Minibinder variants against Archaeoglobus fulgidus AF_1993

The target is the uncharacterized protein AF_1993 from Archaeoglobus fulgidus.

Target sequence: NYYYEANYDKELVAYDEGVFNDRVHFTSELLGPGTYRIIAGGTGIVEDIEIIDRSGNVVAKHEDTTNLLYGSSNSFVVRVNYAPPNPGEEYEATIEIYRYVEK

Starting binder sequence: SRVRIVIKITADSPEEAFRLFKEILRFALELARKLGIWFYFRFKIEDGRFEIEIWVEAEDPEVAEEFAKRLEQLAREIADQMGVKVEITIEVE

Computed backbone of the complex, before any changes:
């Protein structure tokens, strides 16, 4: 997203990576209000990116992208669900979350 | 009581589309604060258009609908002033 990158700086707020052979998820810390870029990657399947409110309710589920630009006027948690490409197959999973800040 | 608002912005230049997007977001934040509600949004560029998807949750459905109506009114008003096209869809879920 060129226009967001041109108007804002990015601050990395979460990063993780690992090798797995079963379904796993990544769950972020509680993120404050703001605009974020959520990038899920690796060699496995990214099943979805879930947005969870402060009470623990899933308020959004995105199955159509692994590079999501998302924001909120309130705090939220990101959960990314991964699966092996084939049953029992080893795969890499990565997650990067950036917060956009004014330049 | 969840309302979904999709705003698709088509402009002569991407800079104009982004300016409208920023105004919409600024107003949405101010209005959400006034009404005591929360919203989430997803932003993407699809088919050369800026697309903003906003979800509003409120205990009182009338408040969520008021937010959506006022946001739509503002978005159309600013778009007209800028000469920018908008398509706006509001869905009550």
């Amino acid at each position: 997203n060129y226009y967001y990158e041109a108007n804002y700086d990015k601050e990395l707020v979460a990063y993780d990576e690992g090798v797995f052979n079963d379904r796993v998820h990544f769950t972020s810390e509680l993120l404050g209000p703001g605009t974020y870029r959520i990038i899920a990657g690796g060699t496995g399947i990214v099943e979805d990116i879930e947005i969870i409110d402060r009470s623990g309710n899933v308020v959004a589920k995105h199955e159509d992208t692994t590079n999501l630009l998302y924001g909120s006027s309130n705090s939220f948690v990101v959960r990314v669900n991964y699966a092996p490409p084939n049953p029992g197959e080893e795969y890499e999973a990565t997650i990067e979350i950036y917060r956009y800040v004014e330049k | 009581s969840r309302v979904r608002i999709v705003i698709k912005i088509t402009a002569d230049s991407p800079e104009e589309a982004f300016r409208l997007f920023k105004e919409i977001l600024r107003f949405a934040l101010e209005l959400a604060r006034k009404l005591g509600i929360w919203f989430y949004f997803r932003f993407k560029i699809e088919d050369g258009r800026f697309e903003i998807e906003i979800w509003v949750e409120a205990e009182d459905p009338e408040v969520a609908e008021e937010f959506a109506k006022r946001l739509e009114q503002l978005a159309r008003e600013i778009a007209d002033q800028m000469g920018v096209k908008v398509e706006i869809t509001i869905e009550v879920e």

All structures and outcomes here are computed predictions that have not been tested experimentally.

The first mutant is R2E/F43M. In the starting design, the initial baseline, binder Arg2 hydrogen-bonds to the backbone of target Val59, while Phe43, in the binder's second strand, packs against target Leu69 and pairs with its backbone. The mutant ranks lower. It has no reliable modelled pose, so contacts cannot show which substitution is responsible.

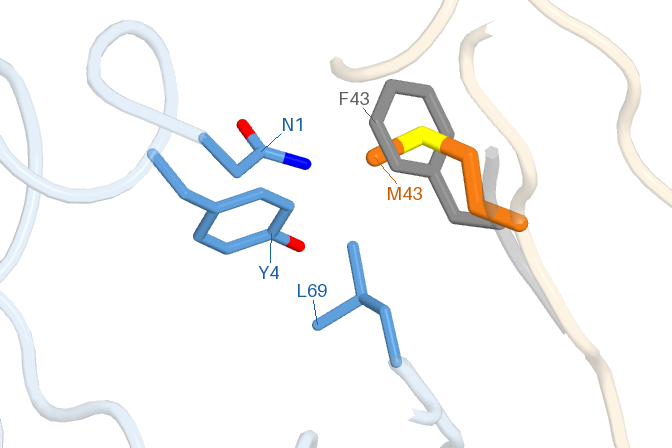
F43M near target Asn1, Tyr4 and Leu69, with the old side chain in gray, the new one in orange and target residues in blue. Only one of the repeated predictions is pictured each time, with dashes for its possible hydrogen bonds; the discussion ignores those that don't recur across predictions.

W38F/F43I replaces the same Phe43 along with binder Trp38, which rests against target Asn74. Predicted affinity increases greatly, and this becomes the baseline. Both new residues keep the old contacts, and Ile43 also reaches target Tyr4. Binder Tyr40 and Phe41 add packing with target Ile51 and Ser72, respectively. A β-branched isoleucine may seat the strand better, though Phe38 could also contribute.

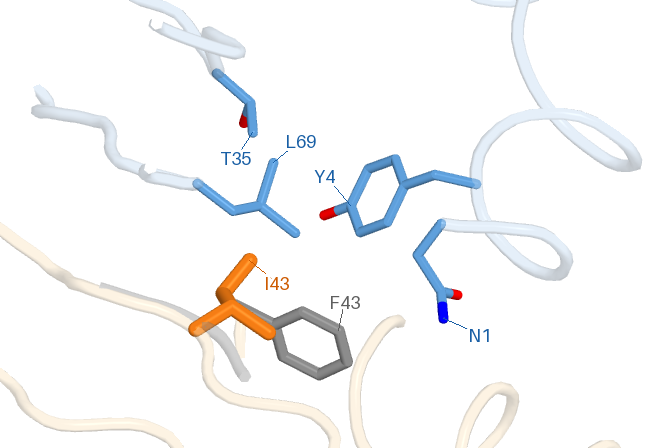
F43I with target Asn1, Tyr4, Thr35 and Leu69.

F21V/F39S changes Phe21 in the binder's first helix, which touches target Tyr4, and Phe39 in the second strand, which packs against target Ser73 and hydrogen-bonds through its backbone to Ser72 and Ser73. The result is a far poorer predicted binder. Val21 makes no lasting target contact, and Ser39 retains only the backbone bonds to Ser73. Lost hydrophobic bulk probably outweighs the contacts gained elsewhere.

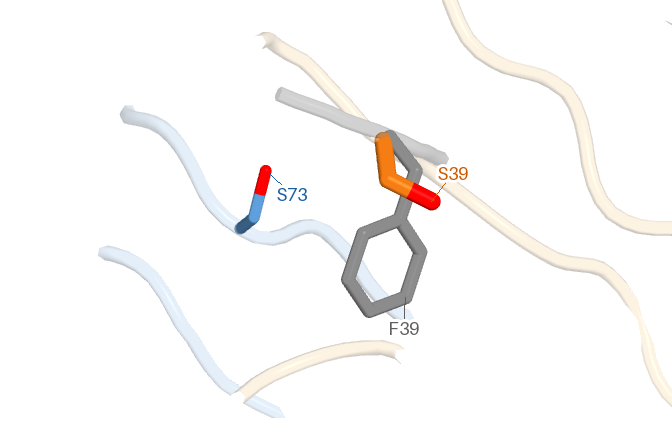
F39S beside target Ser73.

In F38W/Y40E, the binder gives up Phe38, next to target Asn74, and Tyr40, which lies across target Ile51, Val59, Tyr70 and Ser72. The pair is predicted to be very damaging. No dependable complex emerges, but a charged glutamate is plausibly a poor match for this largely nonpolar patch.

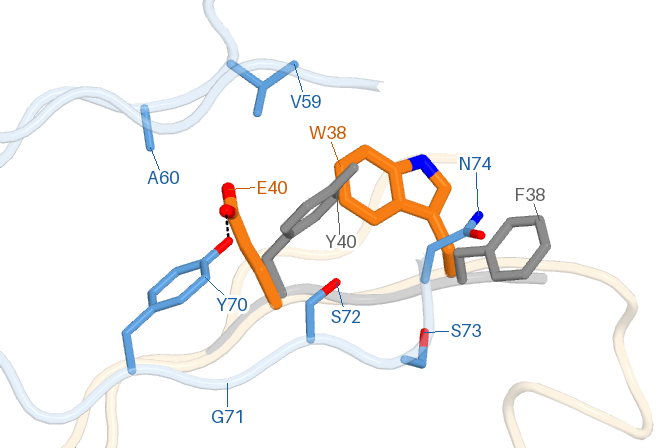
Y40E and F38W with target Val59, Tyr70, Ser72 and Asn74.

L25S alters a leucine in the binder's first helix that has no consistent contact with the target. This mutant ranks far lower, and its placement on the target is uncertain. Interface contacts do not explain the result. Leu25 may support the binder's hydrophobic core in a way that a small, polar serine cannot.

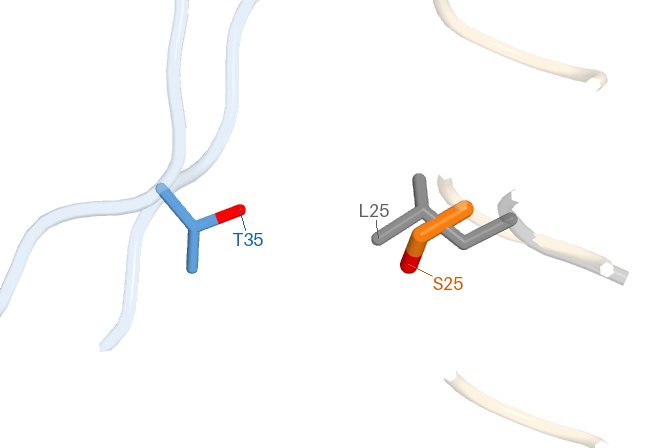
L25S shown with target Thr35.

F38W/Y40K again replaces binder Phe38, beside target Asn74, and the Tyr40 ring that covers target Ile51, Val59, Tyr70 and Ser72. Predicted affinity decreases sharply, and there is no convincing pose. Poor results with both charges suggest that position 40 needs an uncharged packing surface, although the two mutants share Trp38, which could account for some of the loss.

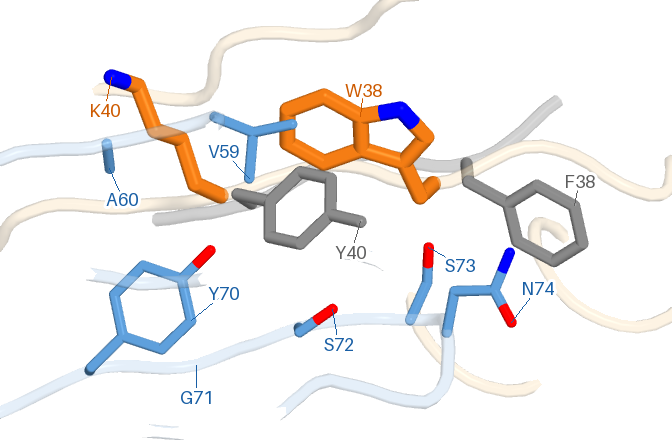
Y40K and F38W with target Val59, Tyr70, Ser72 and Asn74.

F18L/F21M exchanges two rings on the binder's first helix. Phe18 contacts target Tyr3, Tyr4, Asn7 and Tyr8, and Phe21 contacts Tyr4. The substitutions are predicted to be tolerated, with about the same rank, so the baseline stays. Leu18 keeps only Tyr4 and Asn7, and Met21 still meets Tyr4. Binder Ile45 replaces Ile43 against Tyr4, and binder Lys22 picks up Tyr8, so neighbours may compensate for the missing rings.

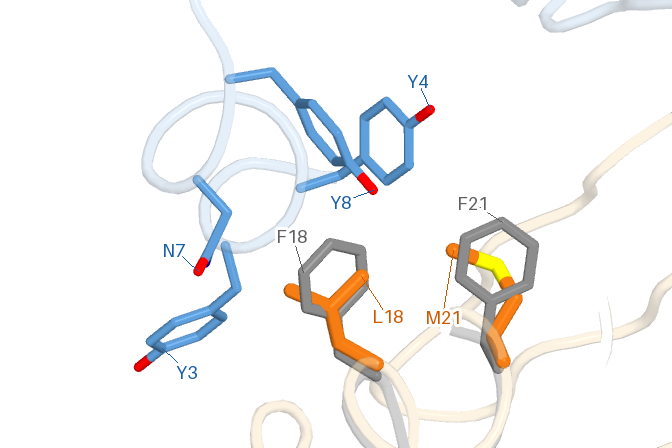
F18L and F21M with target Tyr3, Tyr4, Asn7 and Tyr8.

F21L/F39I puts aliphatic side chains in place of binder Phe21 and Phe39, which lean on target Tyr4 and Ser73, respectively. The mutant is expected to be a stronger binder and is adopted as the baseline. Leu21 only grazes Tyr4, and Ile39 keeps the backbone hydrogen bonds without the packing. However, binder Lys22 now engages target Asn7 and Tyr8, and Ile45 reaches target Tyr4. Smaller residues that remain hydrophobic may let the helix and strand settle better, but neither substitution can be credited alone.

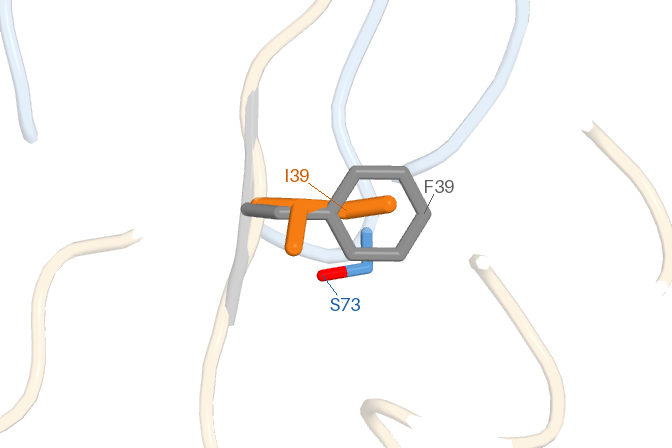
F39I beside target Ser73.

F41Q/R42L changes the middle of the binder's second strand. Phe41 packs against target Thr35, Gly71 and Ser72 and pairs with the Gly71 backbone. Arg42 forms a hydrogen bond with target His62 and a salt bridge with Asp64, and lies against Leu68 and Tyr70. The mutant ranks much lower and cannot be placed with confidence. Leucine cannot make arginine's polar interactions and glutamine lacks a ring, so either loss could matter.

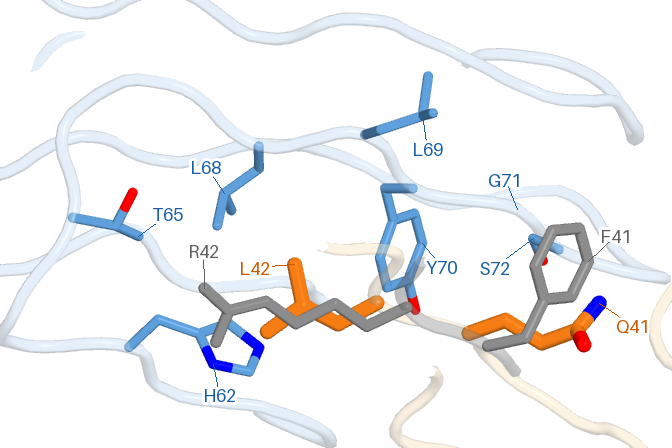
R42L and F41Q with target His62, Leu68, Tyr70, Gly71 and Ser72.

F18V/I43F shrinks binder Phe18, now against target Tyr3, Tyr4 and Asn7, and enlarges Ile43, against target Tyr4 and Leu69. A far weaker binder is expected. Val18 touches only Tyr3, while Phe43 keeps the partners of Ile43. Binder Lys22 leaves target Asn7 and Tyr8 for a salt bridge with Glu102, and Tyr40 loses target Ile51. Poorer coverage of the target helix and a strand shifted by the larger ring are both possible causes.

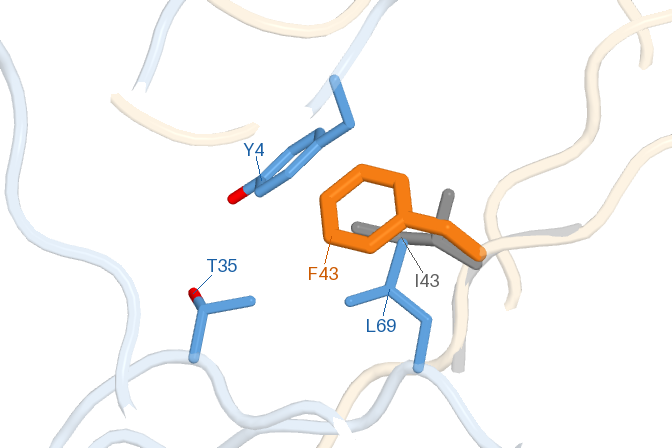
I43F with target Tyr4, Thr35 and Leu69.

Y40S/F41H replaces adjacent binder rings: Tyr40, over target Ile51, Val59, Tyr70 and Ser72, and Phe41, over target Thr35, Gly71 and Ser72. Predicted affinity decreases. Ser40 hydrogen-bonds to Tyr70 but no longer reaches Ile51 or Val59. His41 hydrogen-bonds to Thr35 and the Gly71 backbone but packs only against Gly71. The added polar bonds apparently do not repay the lost packing.

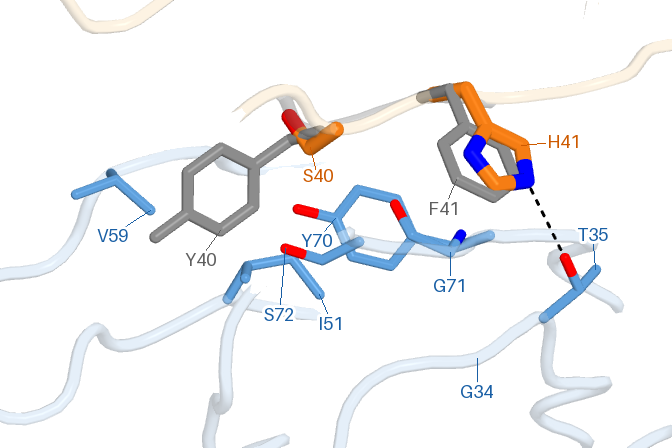
F41H and Y40S with target Thr35, Ile51, Val59, Tyr70 and Gly71.

F18L/I39F acts on binder Phe18, which meets target Tyr3, Tyr4 and Asn7, and Ile39, whose backbone bonds to target Ser72 and Ser73. The combination is predicted to be severely damaging and yields no trustworthy pose. It differs from the tolerated F18L/F21M mutant only in having Leu21 instead of Met21, which suggests that the effects of these positions depend on one another.

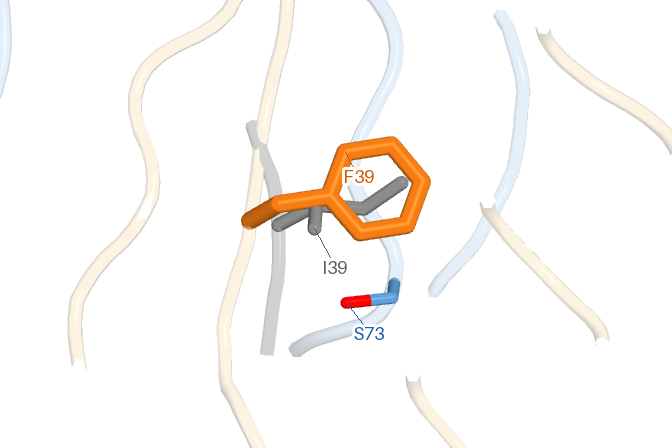
I39F beside target Ser73.

I39F/I43F returns two binder strand positions to their starting residues, replacing Ile39, bonded to target Ser72 and Ser73, and Ile43, packed against target Tyr4 and Leu69. The mutant ranks far lower than the baseline. Backbone pairing survives and Phe39 adds packing with Ser73, but Phe43 misses Tyr4. Binder Lys22 also loses target Asn7 and Tyr8, and Phe41 loses target Ser72. The bulkier rings may hold the binder in a less favorable position.

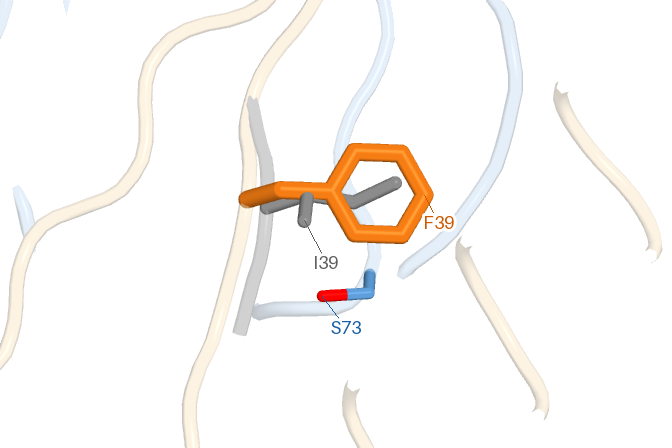
I39F shown with target Ser73.

K22E/F41Y reverses the charge of binder Lys22, which hydrogen-bonds to target Asn7 and touches Tyr8, and adds a hydroxyl to Phe41, which sits on target Thr35, Gly71 and Ser72. The mutant ranks slightly higher and becomes the baseline. Glu22 gives up Asn7 but both packs against and hydrogen-bonds to Tyr8. Tyr41 keeps the ring's contacts and adds hydrogen bonds to target Thr35 and the Gly34 backbone. Unlike His41, it gains polar contacts without sacrificing packing, which may explain the small gain, though Glu22 could share in it.

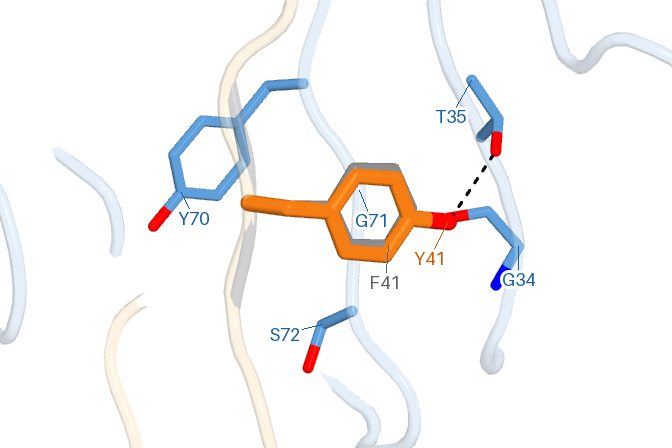
F41Y with target Gly34, Thr35, Gly71 and Ser72.

The best design overall carries F21L/K22E/W38F/F39I/F41Y/F43I and is a far better predicted binder than the start.

Final binder sequence: SRVRIVIKITADSPEEAFRLLEEILRFALELARKLGIFIYYRIKIEDGRFEIEIWVEAEDPEVAEEFAKRLEQLAREIADQMGVKVEITIEVE

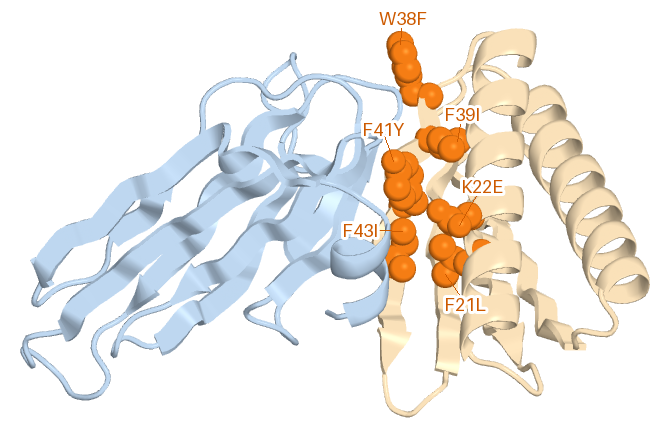
The whole final complex, with the target in pale blue, the binder in pale orange and side chains that differ from the start as orange spheres.

The predictions favor a binder strand that pairs with the backbone of target Leu69, Gly71 and Ser73 through positions 43, 41 and 39. The best combination has isoleucine at 39 and 43, phenylalanine at 38, and a tyrosine at 40 that covers target Ile51, Val59 and Tyr70. Position 41 suits a large aromatic ring, perhaps with a hydroxyl for target Gly34 and Thr35, and Arg42 complements target His62 and Asp64.

On the binder's first helix, the predictions favor Phe18 against target Tyr3 and Tyr4, a medium-sized hydrophobic residue at 21, a long polar side chain at 22 that reaches target Tyr8, and leucine kept at 25. They disfavor mutants with a charge or a small residue at 40, serine at 25 or 39, valine at 18, reduced packing at 41, loss of Arg42, or a return to Trp38, Phe39 or Phe43. Apart from Leu25, these preferences come from paired substitutions and are best read as favored combinations.